A phenylalanine on a helix is the most distinctive residue of this site on the antibiotic biosynthesis monooxygenase from Gammaproteobacteria. The surface around it combines helical residues with a stretch of strand.

Target sequence: MIYVTAELQIKPEVDLIQAKQQIQTFCSDMESEVGCVQATATYDVEDERRVILWERYQDQAAIEAHFAMPHTQAFIALGLTELVKATNSRF

The binder was a nanobody of 115 residues, numbered here sequentially along the chain rather than by an antibody scheme.

Starting sequence: QVQLVESGGGLVQAGGSLRLSCAASGFDGDYGFVAWYRQAPGKEREWVAAIFLLSGGTKYADSVKGRFTISRDNAKNTVYLQMNSLKPEDTAVYYCYVLHSKQYWGQGTQVTVSA

In silico complex, binder last:
């Protein structure tokens, strides 16, 4: 089991409501992946444009499969967010 | 600090070939991936190909399968996109994208395919 936190910054020119809807859709699509156990978006209480994605994957192969999914490629291409930092961890 | 330098773009006739390069400096790692995206005028940026750094696995968009090949030279820390049988619809700015602990975008290189 690999735990991932991904800090995203919603760009200032992007509509916040639209961005949250797209992020929620993306998380739902991620949880449809065989190897993705969790994908949950939370928003910083002081700045809703700062996002933490809480993700869990079965293994490294599941992470690679996630980045090959059409929904992941499409989300990246939308350019709604910048990735501030991603951290992978395990017990 | 990670830096990405794309090169190899240019003008080519339909049916021709180009090889794009993405040279990375300032990062060291074997997890994550390198991808090429492209953006034609008036269109959304679209994914083209990816290579996964740990497994060496490759994936391609349907529109380029059999024509494009992504590869990596580990000694030079460089990823290549060999583009064969180019078509006018391949005309775009091509961007290198690297995901490691952070994401990085290159500045882009123009590819123009004339009829």
């Amino acid at each position: 089991m690999i735990y991932v936190t991904a800090e995203l910054q919603i760009k200032p020119e992007v509509d916040l409501i639209q961005a949250k809807q797209q992020i929620q859709t993306f998380c739902s699509d991620m949880e449809s992946e065989v190897g993705c156990v969790q994908a949950t978006a939370t928003y910083d209480v002081e700045d809703e444009r700062r996002v933490i994605l809480w993700e869990r994957y079965q293994d490294q192969a599941a992470i690679e499969a996630h980045f090959a999914m059409p929904h992941t490629q499409a989300f990246i291409a939308l350019g709604l967010t910048e990735l501030v930092k991603a951290t992978n961890s395990r017990f | 600090q990670v830096q990405l330098v794309e090169s190899g773009g240019g003008l080519v006739q339909a049916g021709g070939s180009l090889r794009l390069s993405c040279a990375a400096s300032g990062f060291d790692g074997d997890y994550g991936f390198v991808a090429w995206y492209r953006q034609a005028p008036g269109k959304e940026r679209e994914w083209v190909a990816a290579i996964f750094l740990l497994s060496g696995g490759t994936k391609y968009a349907d529109s380029v399968k059999g024509r494009f090949t992504i590869s990596r030279d580990n000694a030079k820390n460089t990823v290549y996109l060999q583009m064969n049988s180019l078509k006018p619809e391949d005309t775009a700015v091509y961007y290198c994208y690297v995901l490691h602990s952070k994401q990085y975008w290159g500045q882009g290189t123009q590819v123009t395919v004339s009829a």

All structures and changes in binding described here were computed, and none was measured.

## Round 1: Positions 52 and 55

Following F to K at position 52 and S to E at position 55, the complex showed impaired predicted binding. Both mutations put charges into the binder's CDR2. Neither this variant nor the starting design could be placed reliably on the target, so contacts could not explain the decline. The starting design remained the current lead.

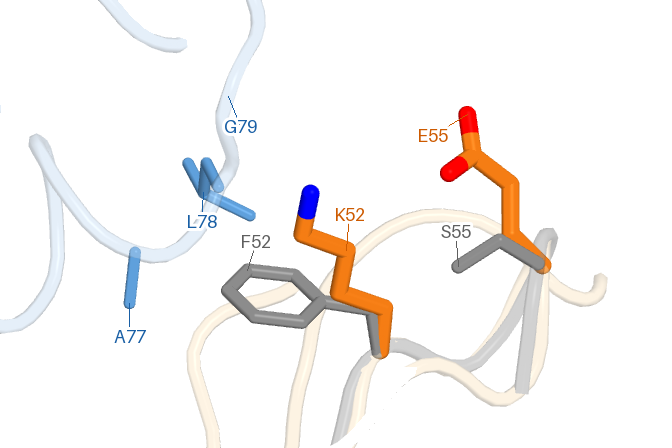
F to K at position 52 and S to E at position 55 near target A77, L78 and G79, with the old binder laid onto the new pose (old side chains gray, new ones orange, target residues blue). Each close-up shows one of several predicted models, with close polar atoms joined by dashes; the description keeps to bonds found in a majority of the models.

## Round 2: Positions 32 and 57

With G to F at position 32 and G to K at position 57 installed, the nanobody was predicted to be a superior binder. It now took a defined pose, with F32 in CDR1 lying against target F67 and K57 in CDR2 just grazing target E64. A new aromatic contact was a plausible source of the gain, although the mutations were not tested separately and replacing glycines can also stiffen loops. Both were carried forward.

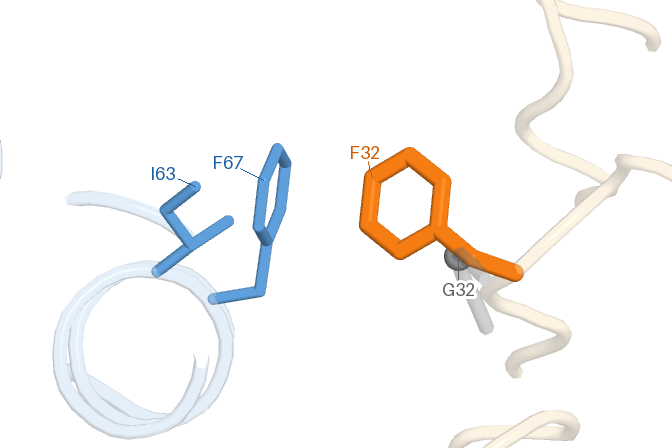
G to F at position 32, with target I63 and F67.

## Round 3: Positions 32 and 57

The binder carrying F to Y at position 32 and K to R at position 57 fell far short of the current lead in modelled binding. The pose that had set binder F32 on target F67 gave way to an uncertain placement. Tyrosine's hydroxyl may have been costly to bury there, but the bulkier arginine near target E64 could also have contributed. Neither was kept.

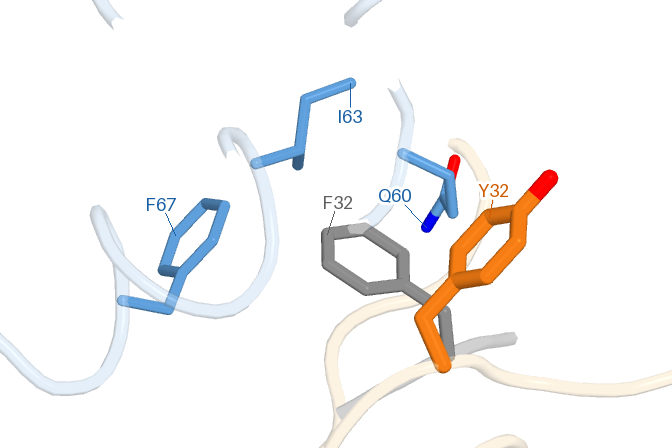
F to Y at position 32, with target Q60, I63 and F67.

## Round 4: Position 103

The Q to D mutation at position 103 greatly boosted predicted affinity. In CDR3, Q103 had hydrogen-bonded to the backbone of target T81 and rested against target L83. D103 still rested on L83, but now bonded to that residue's backbone through both its own backbone and its side chain. Binder Y37, in the framework, also gained a hydrogen bond to the backbone of target Q73. The shorter side chain probably let CDR3 pair more closely with the target strand. This design became the current lead.

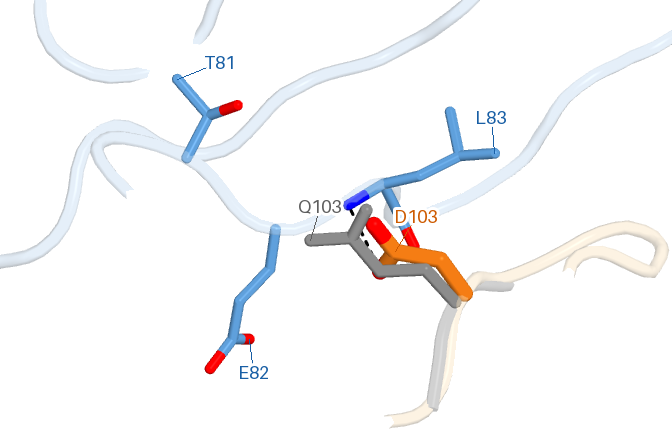
Q to D at position 103, with target T81, E82 and L83.

## Round 5: Position 59

Following K to E at position 59, computed binding was essentially unchanged. Both side chains lay against target A68, which suggested that this CDR2 contact relied on their shared hydrocarbon stem more than on charge. The current lead kept K59.

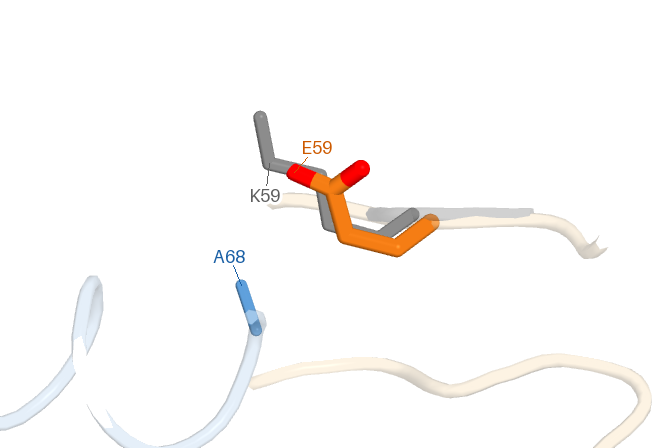
K to E at position 59, with target A68.

## Round 6: Positions 32 and 97

With F to Y at position 32 and Y to T at position 97, the nanobody was predicted to be a far inferior binder. In the current lead, F32 nestled among target I63, E64 and F67, while Y97 covered target I76. The variant had no dependable pose and was dropped. Tyrosine at 32 had now accompanied two large losses, but threonine's shorter reach toward I76 was also a credible cause.

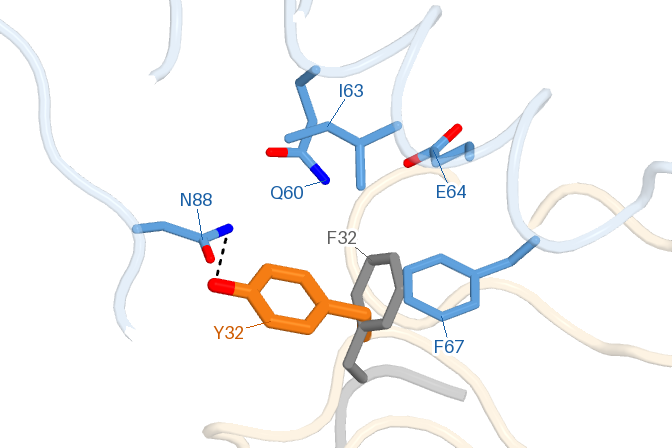
F to Y at position 32, with target Q60, I63, E64, F67 and N88.

## Round 7: Positions 52 and 55

The variant carrying F to S at position 52 and S to R at position 55 badly underperformed the current lead in predicted binding. Binder F52 had spread across target E64, F67 and A68, and binder S55 had hydrogen-bonded to E64. No clear binding mode remained. Losing the ring could have cost packing, and arginine could have crowded the serine's spot despite a charge complementary to E64.

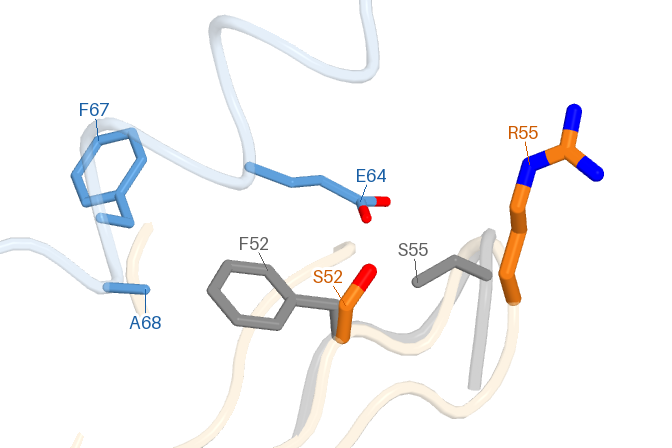
F to S at position 52 and S to R at position 55, with the variant laid onto the earlier pose beside target E64, F67 and A68.

## Round 8: Position 55

The S to Y mutation at position 55 severely compromised predicted affinity. Serine had offered a hydroxyl to target E64, whereas the tyrosine variant could not be positioned with confidence. Tyrosine holds its hydroxyl much farther from the backbone, so this spot probably needed a small side chain. S55 stayed.

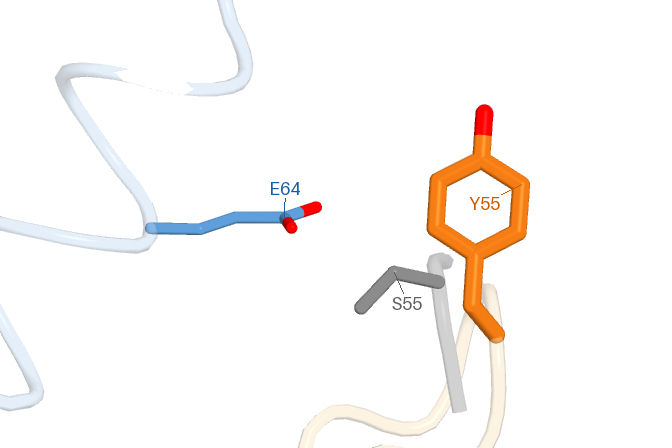
S to Y at position 55, with target E64.

## Round 9: Positions 100 and 102

Following H to D at position 100 and K to R at position 102, the complex showed improved predicted binding. Binder residue 100 only brushed target L83 both before and after. K102 had leaned on target V84, while R102 made glancing contact with L83 and V84. These contacts did not explain the gain, and neither mutation could be credited alone. Both entered the current lead.

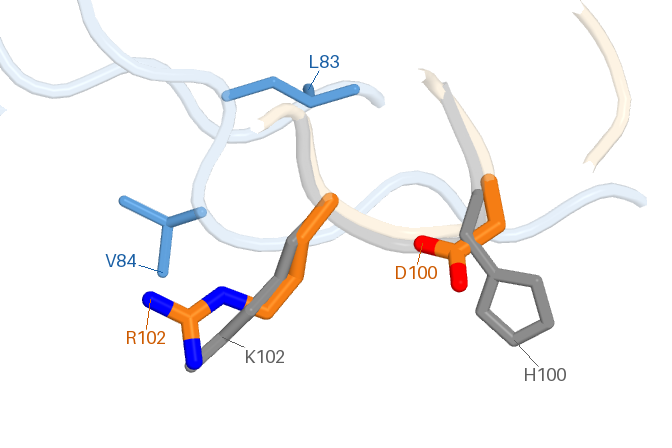
K to R at position 102 and H to D at position 100, with target L83 and V84.

## Round 10: Positions 52 and 102

With F to I at position 52 and R to K at position 102 installed, the nanobody was a far inferior binder in the model. I52 kept the contact with target E64 but no longer reached F67 or A68, and binder F32 lost its contact with target I63. K102 settled back against target V84. Since earlier leads had carried that lysine, the reduced coverage of the helix was the likelier main cause, though it was not isolated. The current lead stood.

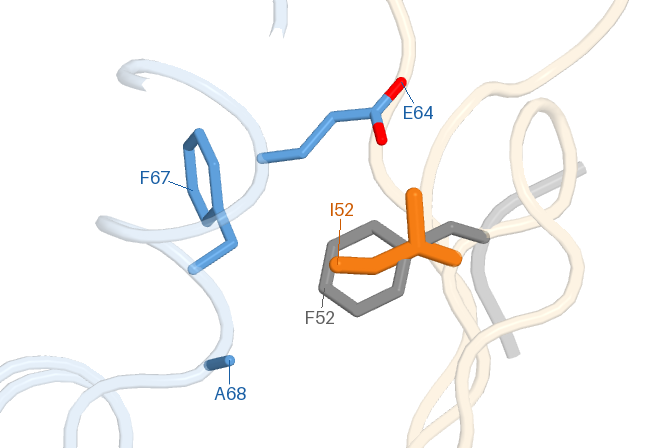
F to I at position 52, with target E64, F67 and A68.

## Round 11: Positions 99 and 103

The binder carrying L to P at position 99 and D to E at position 103 trailed the current lead by a wide margin in computed binding. L99 had bridged target F67 and L83, but proline reached only F67. E103 preserved the hydrogen bonds and packing with L83 and added contact with target E82. Proline may have distorted the loop as well as breaking the bridge, and glutamate may have brought like charges too close.

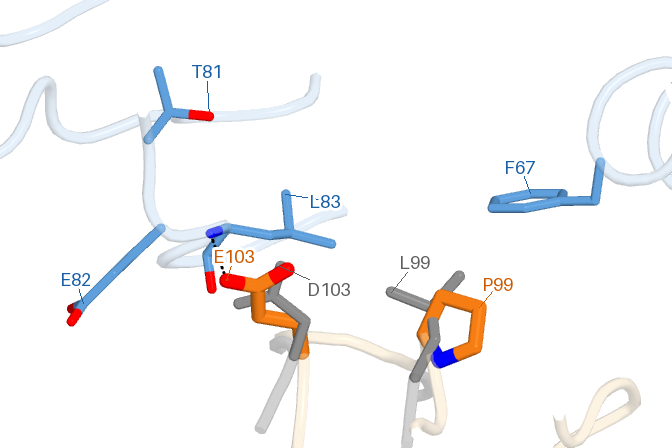
D to E at position 103 and L to P at position 99, with target F67, T81, E82 and L83.

## Round 12: Position 59

The K to E mutation at position 59, repeated on the newer lead, left predicted affinity about the same. Glutamate again took over lysine's contact with target A68, supporting the view that charge mattered little here. It was not adopted.

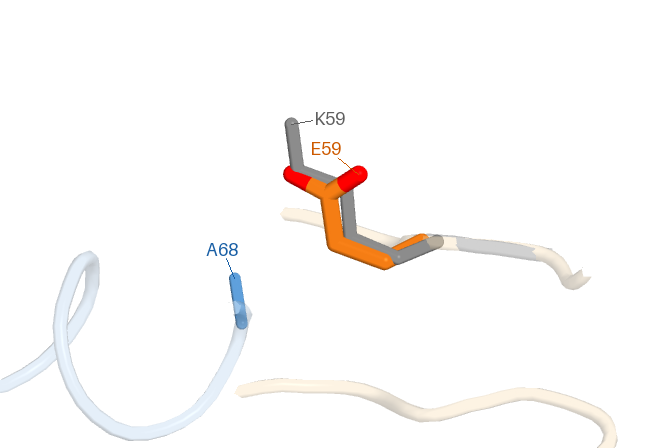
K to E at position 59, beside target A68.

## Round 13: Position 102

Following R to W at position 102, modelled binding was impaired. Like arginine, tryptophan only skimmed target L83 and V84, so the contacts offered no clear explanation. A large hydrophobic ring may have been a poor trade for a charge where there was little to pack against. R102 was retained.

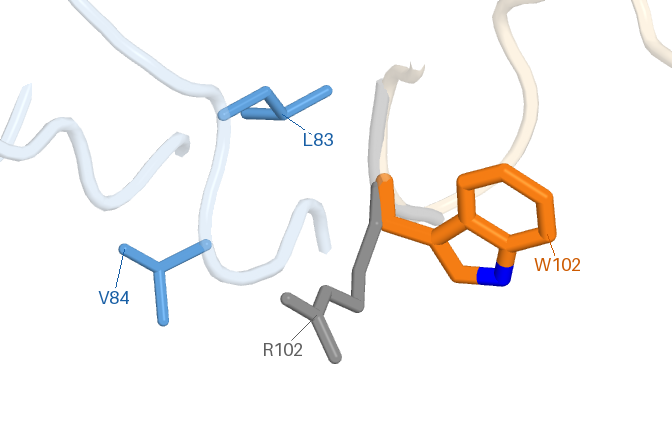
R to W at position 102, with target L83 and V84.

## Round 14: Position 33

With F to M at position 33 installed, the nanobody was predicted to be a superior binder. F33 in CDR1 had pressed against target F67, whereas methionine touched it only lightly. Less contact did not itself explain the gain, but a flexible side chain may have eased crowding around F67, which binder F32, F52 and L99 also approached. M33 joined the current lead.

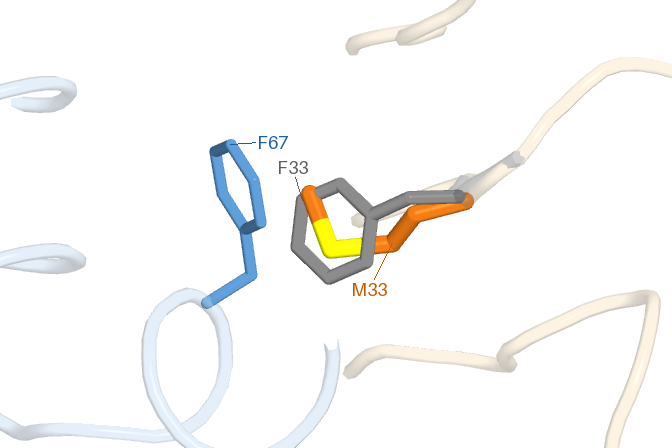
F to M at position 33, with target F67.

## Round 15: Positions 59 and 103

The variant carrying K to N at position 59 and D to G at position 103 underperformed the current lead in predicted binding. N59 scarcely reached target A68, where lysine had rested. G103 kept the backbone pairing with target L83 but lost the side-chain hydrogen bond and packing, and the bond from binder Y37 to target Q73 also disappeared. A new hydrogen bond from binder R102 to the backbone of target V84 apparently did not compensate.

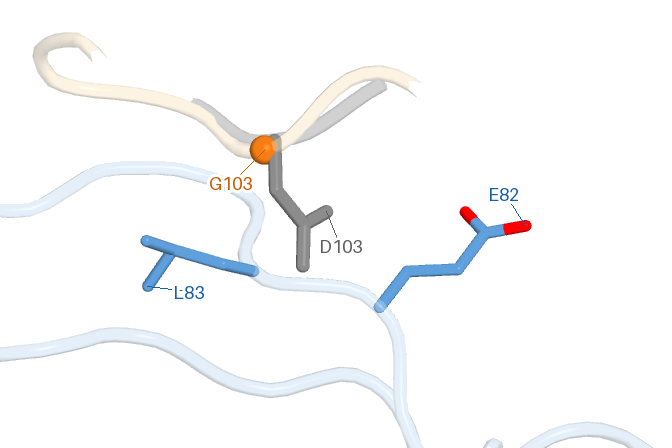
D to G at position 103, with target E82 and L83.

## Round 16: Position 52

The F to K mutation at position 52 sharply reduced predicted affinity. The ring had covered target E64, F67 and A68, and with lysine no reliable pose emerged. This single mutation isolated the importance of the position, and suggested that a positive charge near E64 could not replace broad nonpolar packing. F52 stayed.

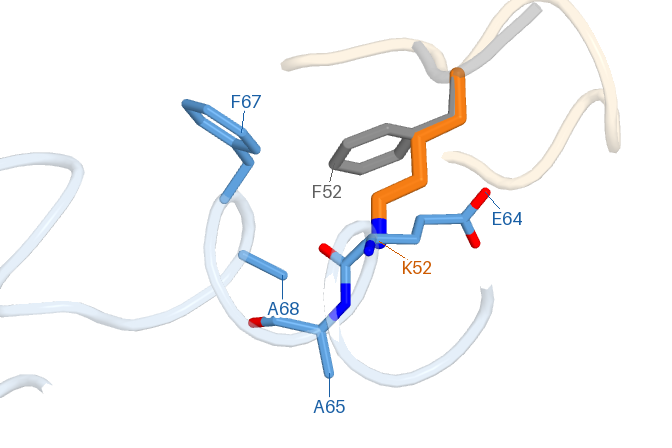
F to K at position 52, with the variant laid onto the earlier pose beside target E64, A65, F67 and A68.

## Round 17: Positions 52 and 102

Following F to H at position 52 and R to F at position 102, predicted binding was greatly impaired. In the current lead, F52 lay on the target helix and R102 against target V84, but the variant's placement was uncertain. Histidine may have been too small and polar to stand in for phenylalanine, and an aromatic residue at 102 had already fared poorly. Neither mutation was kept.

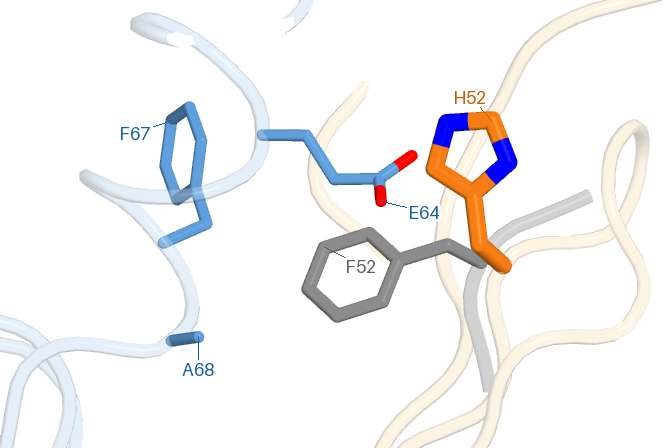
F to H at position 52, with the variant laid onto the earlier pose beside target E64, F67 and A68.

## The final design

The best design overall came from round 14 and was predicted to bind far better than the start. It carried G to F at position 32, F to M at position 33, G to K at position 57, H to D at position 100, K to R at position 102 and Q to D at position 103.

Final sequence: QVQLVESGGGLVQAGGSLRLSCAASGFDGDYFMVAWYRQAPGKEREWVAAIFLLSGKTKYADSVKGRFTISRDNAKNTVYLQMNSLKPEDTAVYYCYVLDSRDYWGQGTQVTVSA

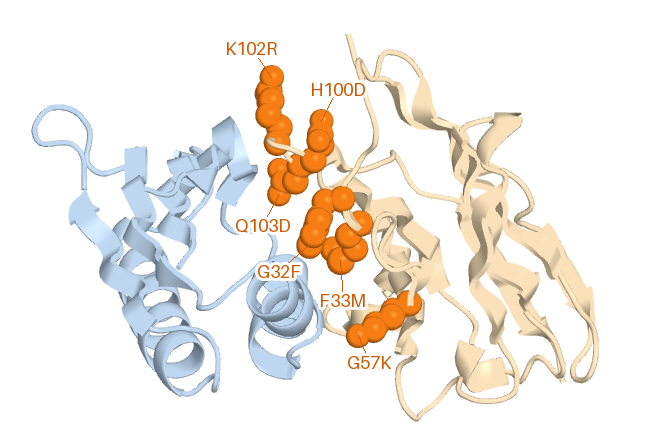
The whole final complex, with the target pale blue, the binder pale orange and side chains that differ from the start as orange spheres.

## What the predictions favored

The predictions favored nonpolar packing around target F67, supplied by binder F32, F52 and L99, with methionine preferred to phenylalanine at binder position 33. Beside this cluster, a small hydrogen-bonding side chain, binder S55, suited target E64.

Along the target strand, they favored backbone pairing of binder D103 with target L83, reinforced by the short aspartate side chain. The final model also paired binder S101 with target A86. Binder D100 and R102 helped as a pair, while position 59 accepted either charge. Binder Y37, R45, W47, Y97 and W105 covered the helical patch of target Q73, I76 and A77, although none was tested alone.

The clearest things to avoid in the binder were lysine at 52, tyrosine at 55 and, less severely, tryptophan at 102. Every variant that gave up F52 lost predicted affinity. Tyrosine at 32, threonine at 97, proline at 99, and glycine or glutamate at 103 also looked unfavorable, but each was seen only alongside another mutation.